# Side-chain replacements in a minibinder against a bacteriocin fulvocin C-related protein

The target is a bacteriocin fulvocin C-related protein from unclassified Alistipes, possibly a single domain of it.

Target sequence: MKKFYLFYGLIISLSMFSCAKEESYSCNKEVDAWVKEHLDEVRSMTRSEWNELDPAVSRACYIAFTPQQKARFWDLKMQQVLALEWTEAERTHIAELRSFIRSNPYIFEPEKLYSDELYDKFDRFMYEWNEKAQSELGWSKQLVGAIAASGYDIVNKTGTARIGGQTDFSPGWGNKIPDCNCNKNHDFCDGNTICTDDPCTESYHGCGWVWTQKCDGLCGMK

Starting binder: QLFKNHNYAELVDKMDEAEFQEFLAELREAGRESGDVEETEETVKALKRHFRFKMEILAKRRAR

Computed backbone of the complex, before any changes:
């Protein structure tokens, strides 16, 4: 590092190229502009208010939430899930996830701030939780994803999501590349779709486990 | 793209150590060819965690 003037300039340039998307909430320009214009309201929004949003904007609003809002959002999601009829073993398993979320709010901070130890802690918990859910409780991948990898309410034990709200936006004509909606390492795409690397606009979080992981793929057929 | 249809967690769950190391080498080569070296290393780091947790669970089951 003693000859850092030349290398420092090169290193800074390379680092700058990797940080492009931290302040965009959607590739839909109308949605992104709306979230930015209403950011104070979005950052005081409750989960109950979020459930009433137009689905066209709900994910963008979630991306803009503070870490504290995200932690509260997921605690209330777990409460909603627990209101369904579960066996005692299933209820205990959901409660373990809820307890982890309550005890570990760091998971809602940007991943770039994590130490290796914090990465290990979260990834280990989710690996073991998911393995037990499928091997001991017999939960399908769909149900696991509906509980732990989707922020929407679920209406039944097959993992059917309740997505609703009034449409306040029309589709934007200027958006040629969609927002990424899945994490390539932890694929929770629906049914017959998988997380592809088709072109999409990446985000640093909002996908994968508890929506804490980056969105770097797009759910698609084949 | 070598890995267009991703579910790396499911693939890694089926691998032994040698297969896993070959897979990581393939990912790194693809990353160099596409110019995505930094993103590829983040993916490799996450997959190493996943593989380690798998091996620990298997070891616990053998110890029972």
């Amino acid at each position: 590092m003693k000859k850092f003037y030349l290398f420092y300039g090169l290193i800074i340039s390379l680092s700058m190229f990797s940080c492009a998307k931290e302040e965009s909430y959607s590739c839909n320009k109308e949605v992104d502009a709306w979230v930015k214009e209403h950011l104070d309201e979005v950052r005081s929004m409750t989960r109950s208010e979020w459930n009433e949003l137009d689905p066209a904007v709900s994910r963008a609003c979630y991306i803009a939430f503070t870490p504290q809002q995200k932690a509260r959002f997921w605690d209330l999601k777990m409460q909603q899930v627990l209101a369904l009829e579960w066996t005692e073993a299933e209820r205990t398993h959901i409660a373990e996830l809820r307890s982890f979320i309550r005890s570990n709010p760091y998971i809602f901070e940007p991943e770039k701030l994590y130490s290796d130890e914090l990465y290990d802690k979260f990834d280990r918990f989710m690996y073991e939780w998911n393995e037990k859910a499928q091997s001991e409780l017999g939960w399908s991948k769909q149900l696991v994803g509906a509980i732990a990898a989707s922020g929407y309410d679920i209406v039944n034990k097959t993992g059917t999501a309740r997505i609703g709200g009034q449409t306040d936006f029309s589709p934007g004509w200027g958006n040629k590349i969609p927002d990424c909606n899945c994490n390539k390492n932890h694929d929770f795409c629906d049914g017959n779709t998988i997380c592809t690397d088709d072109p999409c606009t990446e985000s640093y979080h909002g996908c994968g486990w508890v929506w804490t992981q980056k969105c770097d793929g797009l759910c698609g057929m084949k | 793209q070598l890995f267009k249809n991703h579910n790396y967690a499911e693939l890694v769950d089926k691998m032994d150590e040698a297969e896993f190391q070959e897979f990581l080498a393939e990912l790194r080569e693809a990353g160099r060819e596409s110019g995505d070296v930094e993103e590829t290393e983040e993916t490799v780091k996450a997959l190493k965690r996943h593989f380690r947790f798998k091996m620990e669970i298997l070891a616990k089951r053998r110890a029972r």

Every structure and effect on binding here is a prediction model's presumably reasonable guess, and none has been measured.

## Candidate 1: E56S

Here E56S lowers predicted binding relative to the starting design, our reference. E56, on the binder's third helix, forms a salt bridge with target R124. Serine is short and uncharged, so losing that bridge is the likely cost, although the variant cannot be placed reliably on the target.

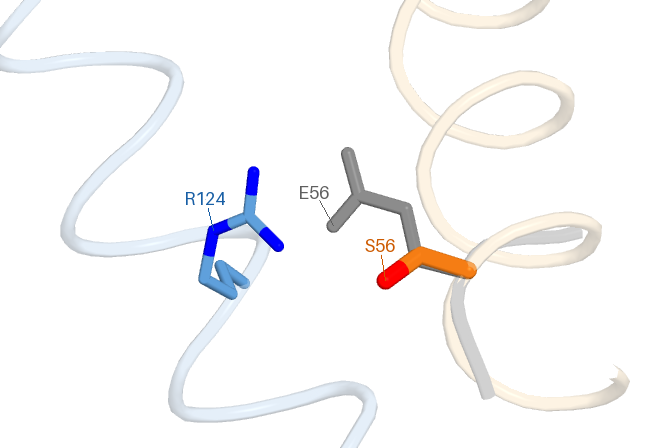
E56S beside target R124, overlaid on the reference pose, with the old side chain gray, the new one orange and target residues blue. Throughout, dashed lines are the polar contacts of just the one model drawn; the text follows the consensus of the predictions, so the two can differ.

## Candidate 2: N5L and E39I

N5L with E39I is expected to weaken binding. In the reference, N5 in the binder's N-terminal loop rests on target I194, while E39 on helix 3 pairs with target K214 near the acidic E202 and D216. Both become hydrophobic, but with no dependable pose, neither can be singled out.

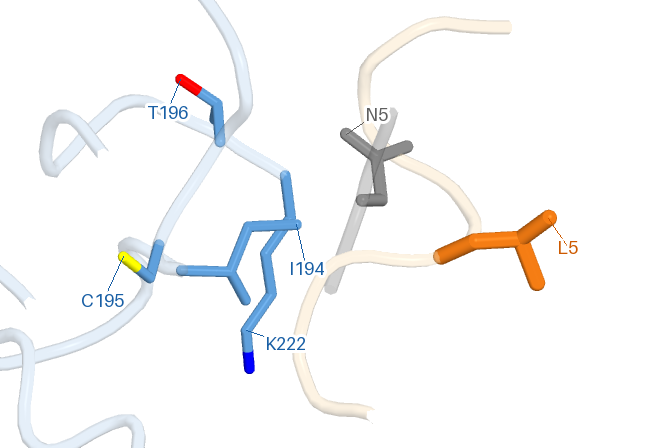
N5L with target I194, C195, T196 and K222.

## Candidate 3: E38S

What happens to predicted binding with E38S is that it stays about level. Neither side chain at this helix 3 position touches the target consistently. The neighboring salt bridge from binder E39 to target K214 disappears, which suggests it is dispensable. The reference stands.

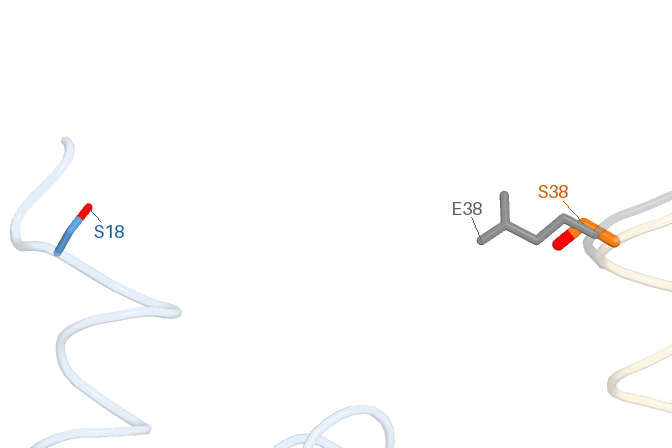
E38S with target S18.

## Candidate 4: L47F and R52Y

Here L47F with R52Y reduces modelled binding. On helix 3, L47 grazes target N185, and R52 pairs with target D120 while lying near the like-charged R124. Tyrosine removes that repulsion but also the salt bridge, and phenylalanine adds bulk. The pose is too uncertain to separate these effects.

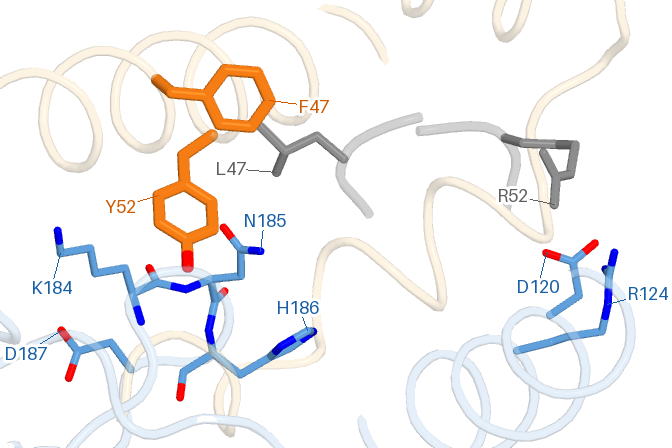
L47F and R52Y overlaid on the reference pose, with target D120, R124 and K184 through D187.

## Candidate 5: F53I

F53I is expected to improve binding. Isoleucine on helix 3 packs against the same target residues as phenylalanine: D123, R124 and Y127. Elsewhere, binder N7 gains a hydrogen bond to the target's D187 backbone and binder L47 settles against N185, while the binder's E39 and K45 lose salt bridges to K214 and D116. Perhaps the smaller side chain lets the helix seat better. This becomes the reference.

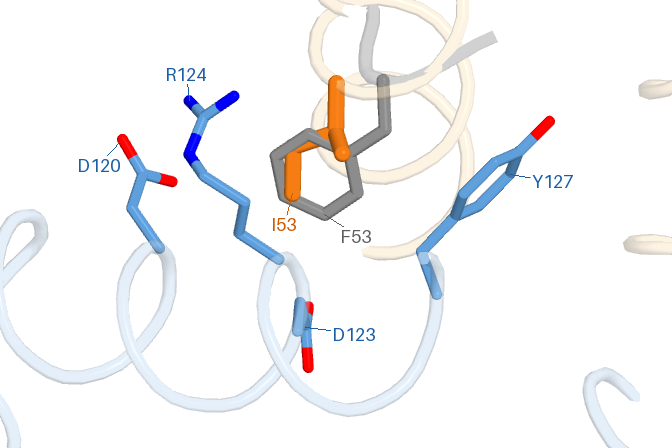
F53I with target D120, D123, R124 and Y127.

## Candidate 6: H6S and A30H

What happens with H6S and A30H is that predicted binding goes up. In the binder's loop, H6 lay against target K184, whereas serine only brushes K184, I194 and C195. On helix 2, A30 had no lasting contact, but histidine reaches target D197 with a hydrogen bond. That bond plausibly helps, though its contribution is not isolated. Both replacements join the reference.

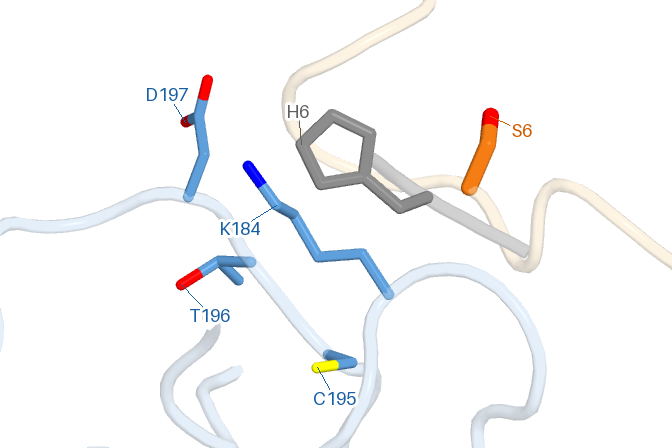
H6S with target K184, C195, T196 and D197.

## Candidate 7: L47F and R49K

Here L47F with R49K sharply lowers predicted binding, leaving no reliable pose. Binder L47 now packs against target N185, and R49, also on helix 3, lies across target Y119, D120 and D123, forming a salt bridge with the last. Lysine keeps the charge but lacks arginine's broad, flat tip. Either that loss or crowding by phenylalanine could be responsible.

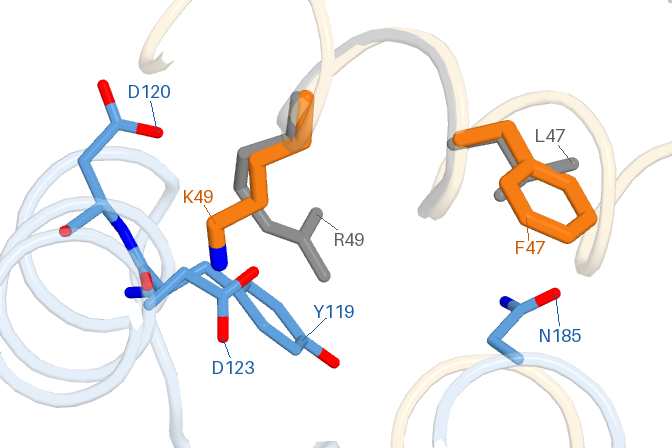
R49K and L47F overlaid on the reference pose, with target Y119, D120, D123 and N185.

## Candidate 8: T43G and E56G

T43G with E56G is expected to weaken binding greatly. Binder T43 only skims target N185, K214 and D216, but E56 supplies the bridge to R124. Two glycines may also loosen helix 3, an inference from chemistry alone, since the placement is uncertain.

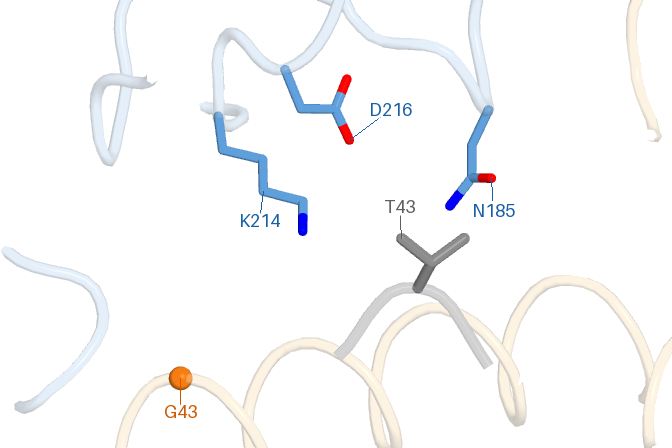
T43G overlaid on the reference pose, with target N185, K214 and D216.

## Candidate 9: I53W

What happens to modelled binding with I53W is that it falls steeply. Isoleucine fits against target D123, R124 and Y127, whereas tryptophan yields no trustworthy pose. With isoleucine ahead of phenylalanine and tryptophan far behind isoleucine, room at this site appears limited.

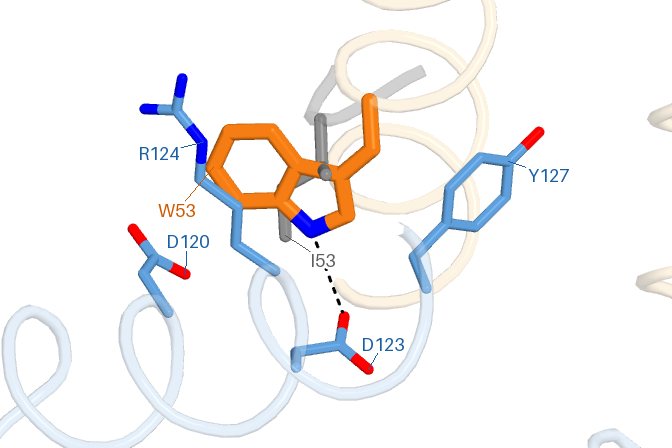
I53W with target D120, D123, R124 and Y127.

## Candidate 10: T43S and R52Y

Here T43S with R52Y lowers predicted binding substantially, and the pose is again unresolved. Serine trims a methyl group from a marginal contact with target N185, K214 and D216, while tyrosine gives up the bridge to D120. R52Y has now appeared in two losing pairs, which makes it suspect without isolating it.

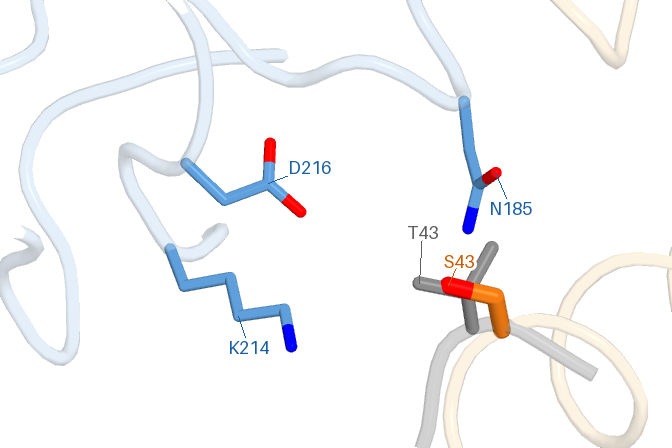
T43S with target N185, K214 and D216.

## Candidate 11: E56S

E56S, now on the updated reference, is expected to weaken binding. This time the contacts can be read: serine scarcely reaches target R124, where glutamate formed a salt bridge. Binder H30 also loses its hydrogen bond to D197. The same result in two backgrounds argues for keeping this glutamate.

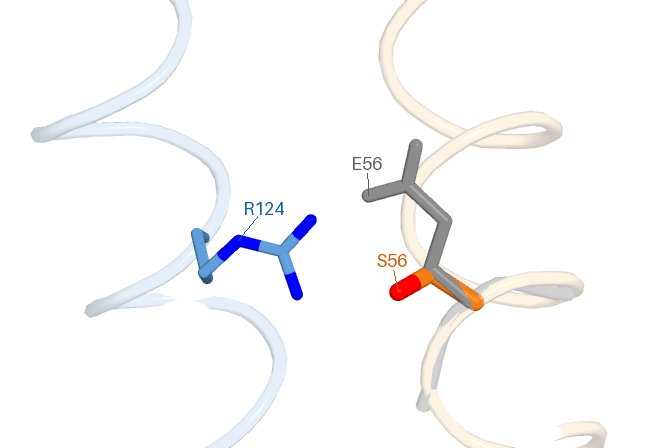
E56S with target R124.

## Candidate 12: N5L and H50M

What happens with N5L and H50M is that predicted binding drops a long way. Leucine only grazes target I194, where asparagine packed. On helix 3, methionine abandons histidine's contact with target Y127 and just brushes H186. Binder D13 gains packing and a hydrogen bond with Y127, while binder Y8 loses its packing on K184. The interface seems to shift, and either replacement could drive that.

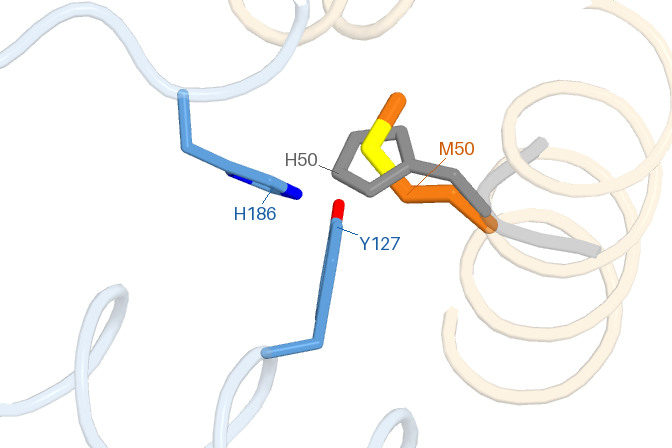
H50M with target Y127 and H186.

## Candidate 13: Y8D and A46L

Here Y8D with A46L cuts modelled binding severely, and no convincing pose emerges. Y8, on the binder's first helix, packs against target K184 and N185 and makes a backbone-to-backbone hydrogen bond with K184. Aspartate removes the ring's packing surface. On helix 3, leucine puts a greasy group where alanine lightly touched the polar N185. Both are plausible liabilities.

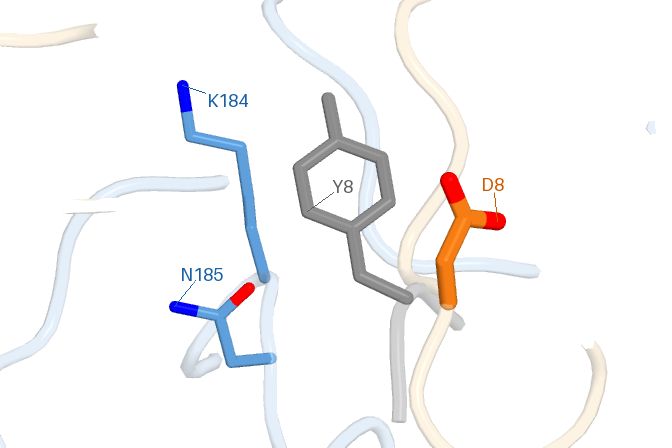
Y8D with target K184 and N185.

## Candidate 14: N5A and A46D

N5A with A46D is expected to improve binding greatly. Alanine at binder position 5 gives up packing on target I194 and only brushes it and K141. D46 turns a faint contact into hydrogen bonds with target N185 and H186, despite the like-charged D123 nearby. The binder's loop also gains contacts: S6 packs on F188, and N7 packs on N185 and hydrogen-bonds to the H186 backbone.

Aspartate may be supplying the polar partner this target loop needs, while alanine may let the binder's loop resettle. The credit belongs to the pair, which enters the reference.

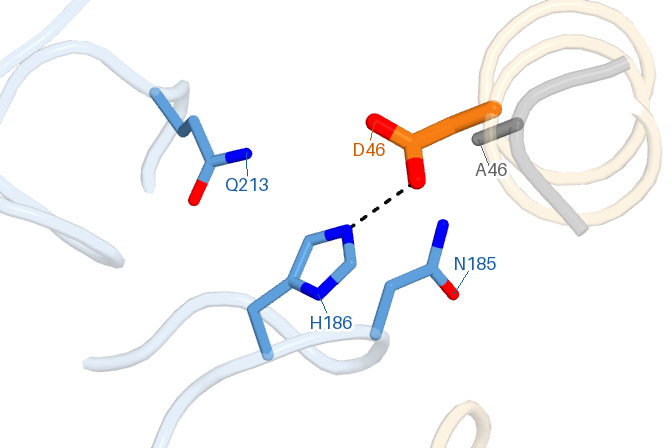
A46D with target N185, H186 and Q213.

## Candidate 15: N7S

What happens to predicted binding with N7S is that it goes down. Binder N7 lies along target N185, H186 and D187, hydrogen-bonding to the backbone of the latter two. Serine bonds to the N185 backbone instead and loses D187, probably for lack of reach and a two-ended amide. The binder also loses S6's packing on F188 and E39's backbone hydrogen bond to K214.

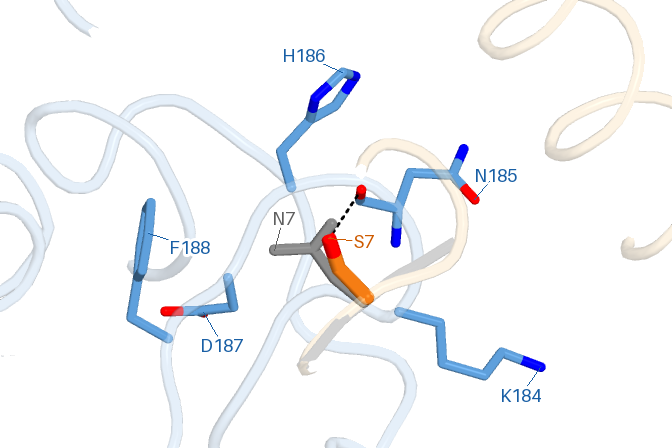
N7S with target K184 through F188.

## Candidate 16: S6K and K54M

Here S6K with K54M lowers predicted binding drastically. Binder S6 sits against target F188, and K54 on helix 3 lies against Y127. Lysine may be too long for the loop site, and methionine removes a charge beside an aromatic ring. Without a credible pose, the cause stays open.

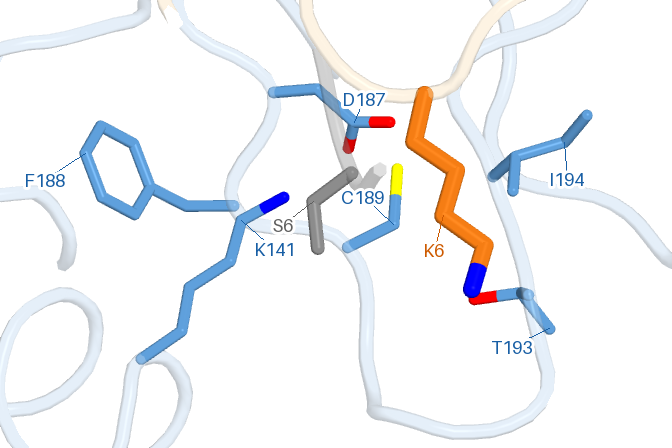
S6K with target K141, D187, F188, C189, T193 and I194.

## The final design

The best design is candidate 14, carrying N5A, H6S, A30H, A46D and F53I. It is predicted to bind far better than the start, with a confidently modelled interface.

Final binder: QLFKASNYAELVDKMDEAEFQEFLAELREHGRESGDVEETEETVKDLKRHFRIKMEILAKRRAR

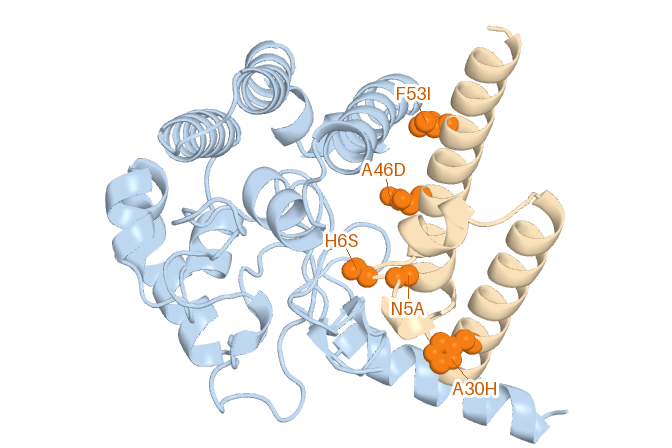
The final complex, target pale blue and binder pale orange, with side chains that differ from the start as orange spheres.

## What this target wants

Against the target's helical face, the predictions favor complementary charges along binder helix 3: R49 for D123, R52 for D120, E56 for R124 and R61 for E131. Of these, only E56 is tested alone. Among them, binder H50, I53, K54 and I57 pack around target Y127, with a compact hydrophobic side chain preferred at 53.

At the target's K184 to F188 loop, the predictions favor hydrogen bonding and close packing. Binder N7 offers an amide to the backbone, Y8 and L47 supply packing surface, and D46 bonds to N185 and H186. Small residues at binder positions 5 and 6 and a histidine at 30, facing target D197, belong to the best design, though each arrives as half of a pair.

The clearest things to avoid are tryptophan at binder position 53 and serine at 7 or 56. Paired replacements also counsel caution over leucine at 5, phenylalanine at 47, tyrosine at 52 and glycines within helix 3.